Interviewer: We have a 66-residue minibinder and a bacterial PIN domain-containing protein as its target.

The target sequence is: MSGRYLLDTNAIINLLKDENASFKFKDKKGVYFVSIITEMELLSFKDITKQDKIKIKKFLPKSCIININKAIKDKTIELRKKKSIKLPDAVICATAMVKNLTLVSDDERLSKIKGLNIVALSDFVD

The starting binder is: MLSYEEKIALAEREIARLDQQLAAAVASGKNNEDRIRRIKQRIIAVTKQAAAYEELLDAEEERQRQ

How does it sit?

Designer: Helix 2 provides most of the interface. Its K40 hydrogen-bonds to a target loop, I43, I44 and T47 cover target strand residues R4, V31 and F33, and E54 and D58 reach target N69, K70 and K99. Helix 1 adds I15, L22 and V26, against target R4, S2 and K29 respectively. All structures and binding outcomes here are predictions from modeled interfaces, not measurements.

Interviewer: What does D19E/V26Q do?

Designer: It is predicted to impair binding. In helix 1, V26 rests against target K29, while D19 only grazes target G3 and R4. The variant has no reliable placement, so neither swap can be singled out.

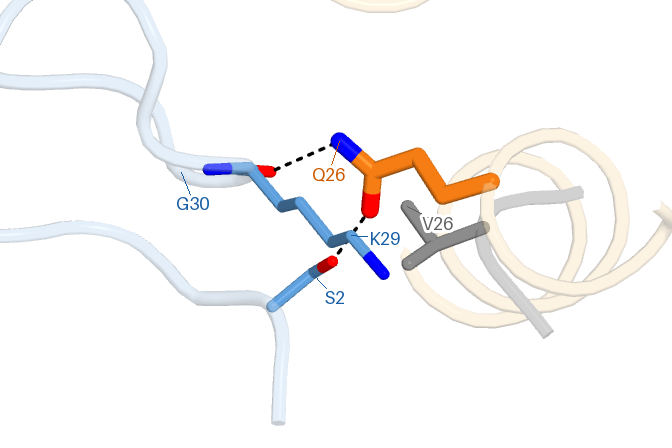
V26Q near target S2, K29 and G30, with the old side chain gray, the new one orange and target residues blue. Each close-up shows one of several predicted models, with close polar atoms joined by dashes; a bond that most other predictions lack is treated as absent in the text.

Interviewer: And K40T?

Designer: That is predicted to destabilize the complex severely. K40 hydrogen-bonds to the backbone of target K28 and G30 and lies against target K29 and V31. Threonine is probably too short to do this, and no dependable pose emerges.

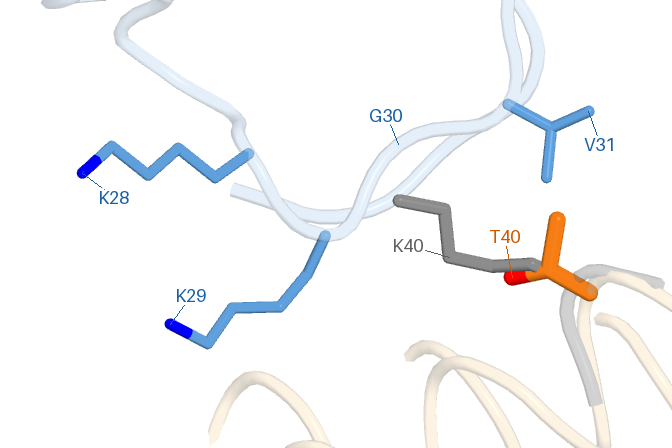
K40T overlaid on the starting pose, with target K28, K29, G30 and V31.

Interviewer: What about I15E/E54Q?

Designer: The pair is predicted to impair binding greatly, leaving the pose uncertain. I15 gives up a hydrophobic side chain beside target R4. E54, which hydrogen-bonds to target N69, loses the charge behind its salt bridge with target K99. Either loss could matter.

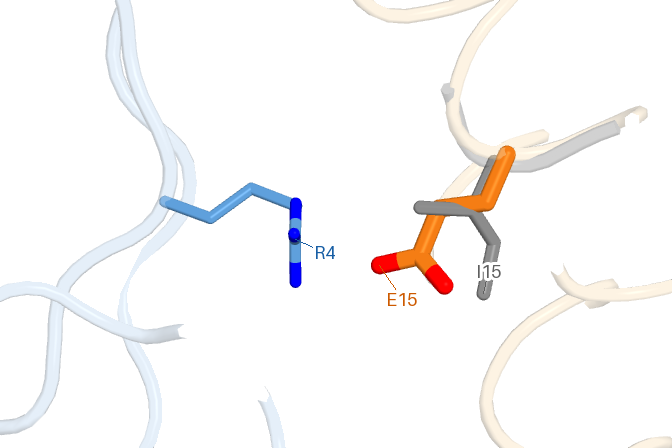
I15E overlaid on the starting pose, beside target R4.

Interviewer: How does T47D/E54Q fare?

Designer: It is predicted to destabilize the complex sharply, with no clear placement. T47 lies against target F33, and burying a charge beside an aromatic ring is usually costly. But position 54 is neutralized too, so the blame may be shared.

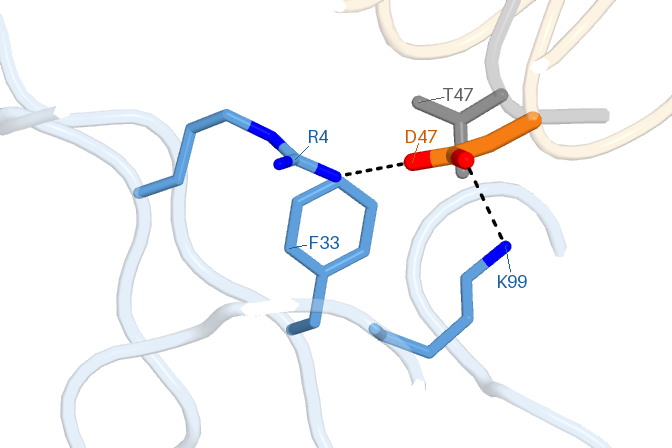
T47D with target R4, F33 and K99.

Interviewer: And A59R?

Designer: Binding is predicted to stay about the same. Neither side chain keeps a target contact at this helix 2 position. Elsewhere, D19 gains packing and a salt bridge with target R4, without evident benefit, so the swap is not kept.

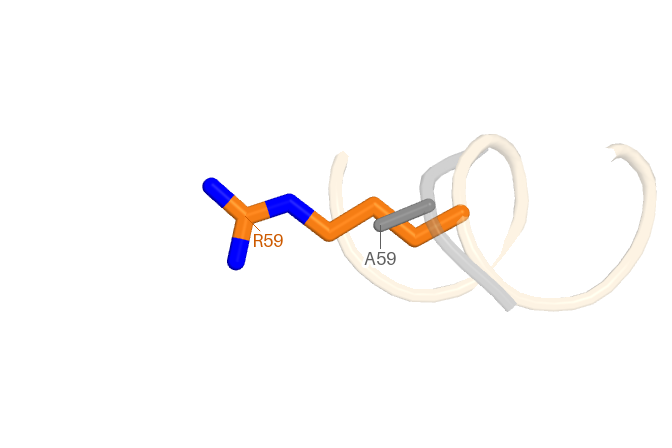
A59R, with no target residue close enough to draw.

Interviewer: What happens with A23L/E55R?

Designer: This variant is predicted to impair binding heavily. A23 only brushes target S2, as E55 does target N67, and the new pose is unresolved. Such light contacts don't explain so large a loss.

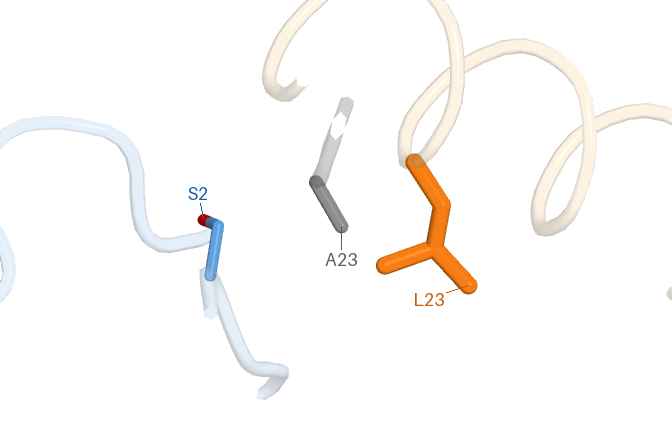
A23L beside target S2.

Interviewer: And A23L/T47V?

Designer: It too is predicted to impair binding heavily, without a trustworthy pose. Leucine may crowd helix 1 near target S2, while valine keeps threonine's shape but removes its hydroxyl beside target F33. Both A23L variants fare badly, though neither isolates that swap.

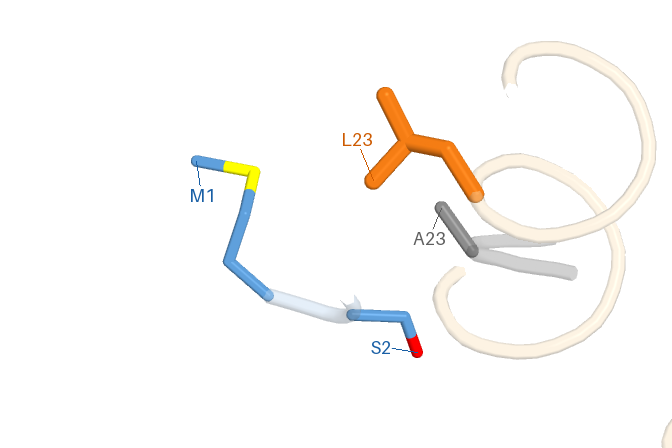
A23L with target M1 and S2.

Interviewer: What does E54R do alone?

Designer: It is predicted to destabilize the complex greatly, and the binder finds no convincing position. The glutamate that engages target N69 and K99 becomes a positive residue, which plausibly repels that lysine.

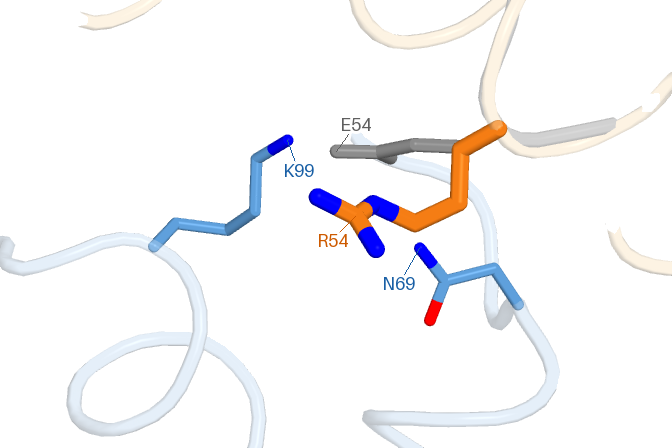
E54R overlaid on the starting pose, with target N69 and K99.

Interviewer: How about V26E?

Designer: That swap is predicted to impair binding severely. Glutamate might seem a natural partner for target K29, but no reliable pose supports the pairing. Valine's nonpolar contact with the lysine probably matters more than an opposite charge.

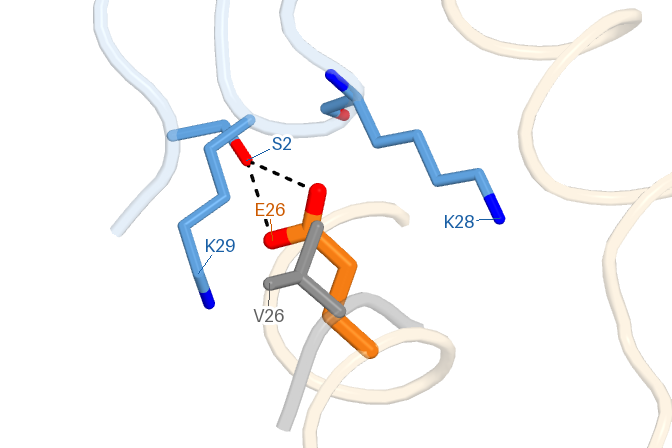
V26E with target S2, K28 and K29.

Interviewer: And D19E/E54Q?

Designer: Together they are predicted to destabilize the complex markedly, and the placement is unclear. D19E lengthens a side chain that hardly meets target G3 and R4, while E54Q removes the charge facing target K99. I suspect the latter, but it isn't isolated.

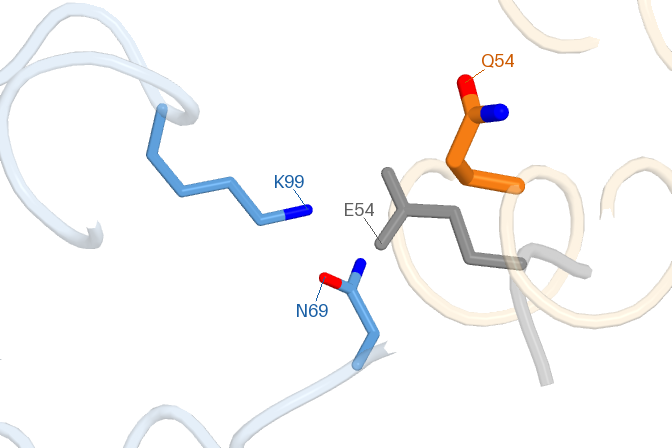
E54Q with target N69 and K99.

Interviewer: What about K40Y?

Designer: Tyrosine is predicted to impair binding greatly, with no settled pose. Its rigid ring probably cannot mimic lysine's reach to the backbone of target K28 and G30. With threonine also failing, the flexible chain and terminal amine both look useful.

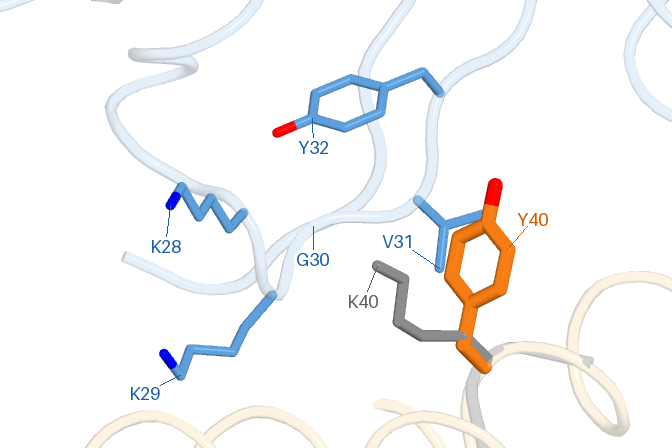
K40Y overlaid on the starting pose, with target K28, K29, G30, V31 and Y32.

Interviewer: And V26E/E54L?

Designer: That is predicted to destabilize the complex severely, again without a credible pose. V26E, beside target K29, is damaging alone, so the added cost of losing E54's polar bonds to target N69 and K99 is unknown.

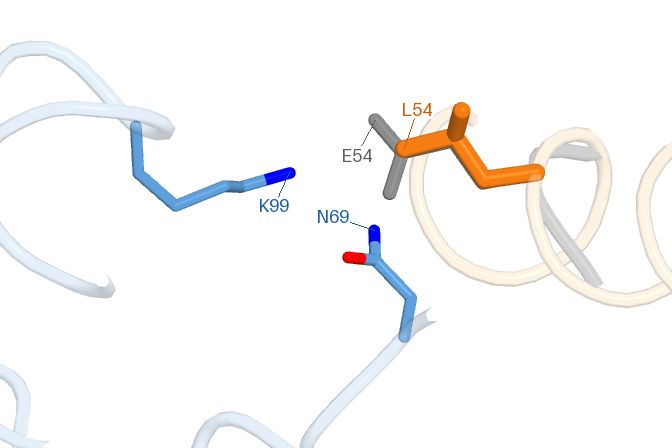
E54L overlaid on the starting pose, with target N69 and K99.

Interviewer: What does A51Q do?

Designer: It is predicted to improve binding greatly and becomes the current lead. Alanine makes no lasting contact here on helix 2. Glutamine reaches target I66 and N67 and hydrogen-bonds to the latter's backbone, apparently filling unused space. E55 also gains a hydrogen bond to target N67, and D19 a salt bridge with target R4.

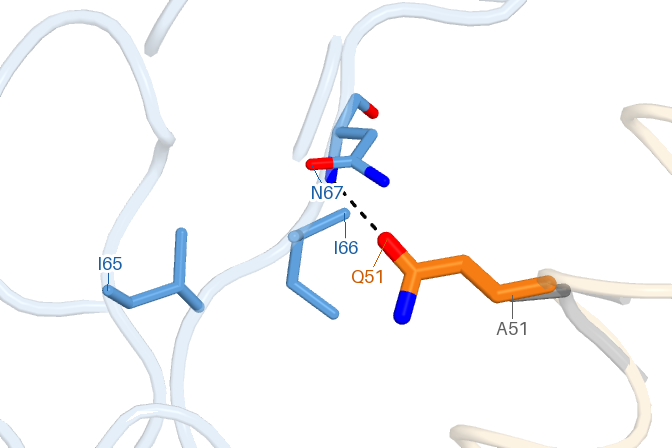
A51Q with target I65, I66 and N67.

Interviewer: And adding K48Q/A50E?

Designer: The pair is predicted to stabilize the complex, and both swaps join the current lead. Q48 rests on target S63 as the lysine does, while position 50 goes from no steady contact to a salt bridge with target K99. That bridge is a plausible cause, though the swaps aren't separated.

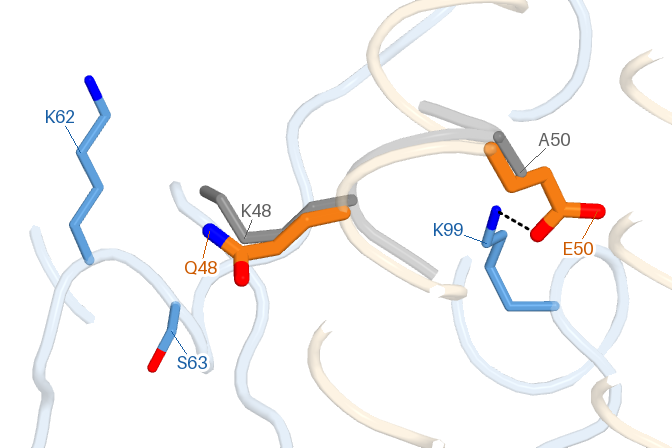
K48Q/A50E with target K62, S63 and K99.

Interviewer: How does I44Q/D58G compare?

Designer: It is predicted to impair binding. Q44 keeps isoleucine's contacts with target V31 and S63, adds target F33 and C64, and hydrogen-bonds to target S63 and the Y32 backbone. But glycine loses D58's packing and backbone hydrogen bond at target K70. The pose also shifts, parting L22, I36 and I43 from target S2, K29 and R4 respectively, while helix 1 finds other contacts. Local gains need not help the whole interface.

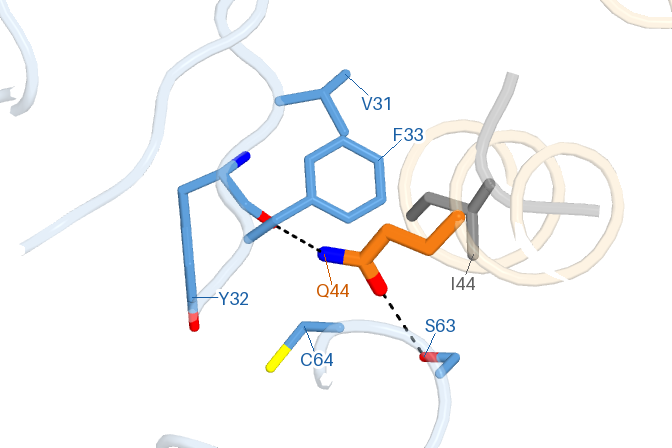
I44Q with target V31, Y32, F33, S63 and C64.

Interviewer: What about I15L/L22I?

Designer: This variant is predicted to improve binding greatly and is now the current lead. L15 keeps the contact with target R4, while position 22 moves from target S2 to K29. A23 now meets target K29, V26 meets target K28, and Q48 hydrogen-bonds to the target S63 backbone, although I36 leaves target K29. Together, the reshaped hydrophobic side chains seem to seat helix 1 better against the loop.

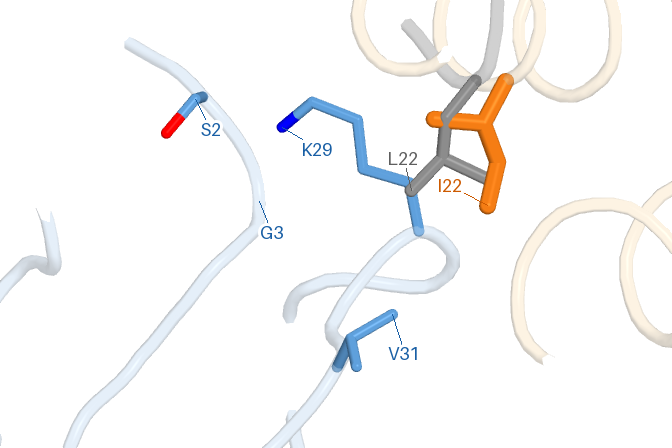
L22I with target S2, G3, K29 and V31.

Interviewer: And E50D/E54A?

Designer: These swaps are predicted to destabilize the complex. D50 preserves the salt bridge with target K99, but A54 loses its own and merely skims target N69 instead of hydrogen-bonding. That fits a need for glutamate at 54, though shortening position 50 may contribute.

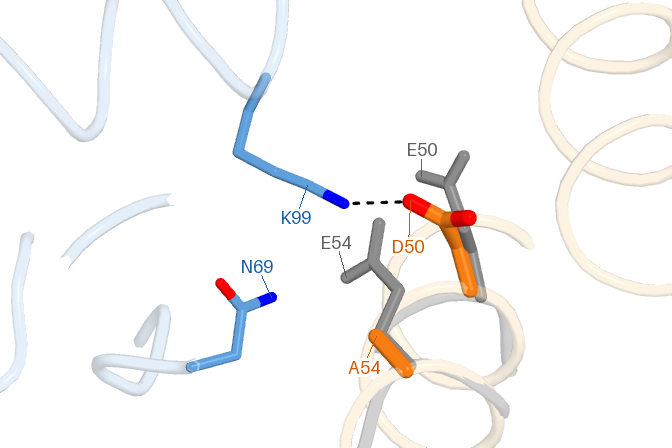
E50D/E54A with target N69 and K99.

Interviewer: What does D58L do?

Designer: It is predicted to impair binding. Aspartate lies against target K70 and hydrogen-bonds to its backbone, whereas leucine's side chain cannot make that bond and finds no steady partner. L15 also loses its packing with target R4, and Q51 with target N67. A small hydrogen-bond acceptor seems to suit this spot.

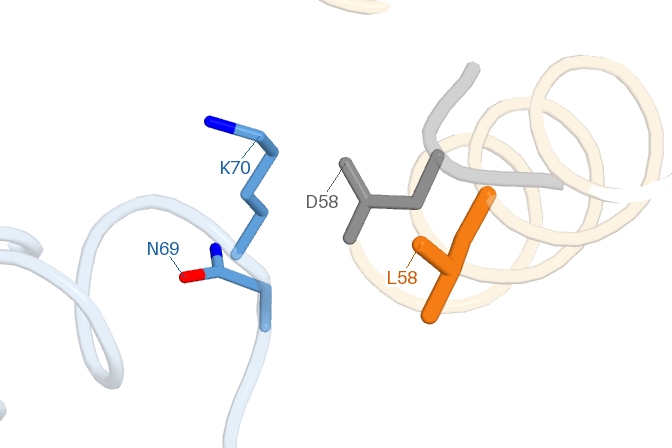
D58L with target N69 and K70.

Interviewer: Which design is best overall?

Designer: The one carrying I15L/L22I/K48Q/A50E/A51Q. It is predicted to improve binding greatly over the start, with a confidently modeled interface.

Its sequence is: MLSYEEKIALAERELARLDQQIAAAVASGKNNEDRIRRIKQRIIAVTQQEQAYEELLDAEEERQRQ

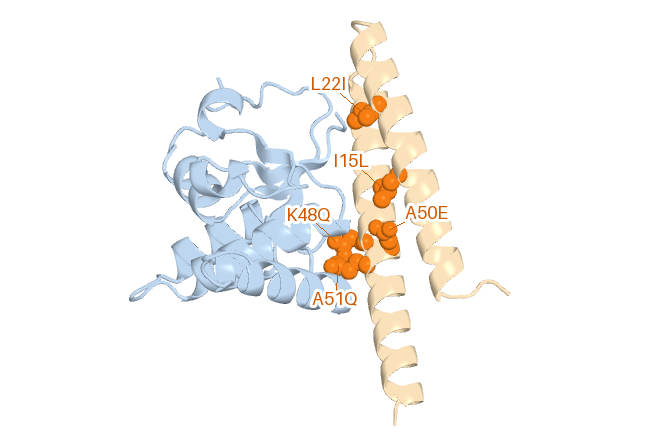
The whole final complex, with the target pale blue, the binder pale orange and side chains that differ from the start as orange spheres.

Interviewer: So what does this target want from a binder?

Designer: The predictions favor a mostly nonpolar patch flanked by polar anchors. I43, I44 and T47 cover the target's strands, and K40 bonds to the loop backbone at target K28 and G30. On helix 1, they favor L15 and acidic D19 beside target R4, with nonpolar I22, A23 and V26 against the loop around target K29.

Along helix 2, they favor glutamines at 48 and 51 for the backbone of target S63, I65 and N67, glutamates at 50 and 54 for target K99, and hydrogen bonds from E54, E55 and D58 to target N69, N67 and K70 respectively. Single swaps give the clearest support for V26, K40, Q51, E54 and D58. The predictions argue against a short or aromatic residue at 40, an acid at 26, and giving up the acids at 54 or 58, and more tentatively against bulk at 23 or charge at 47.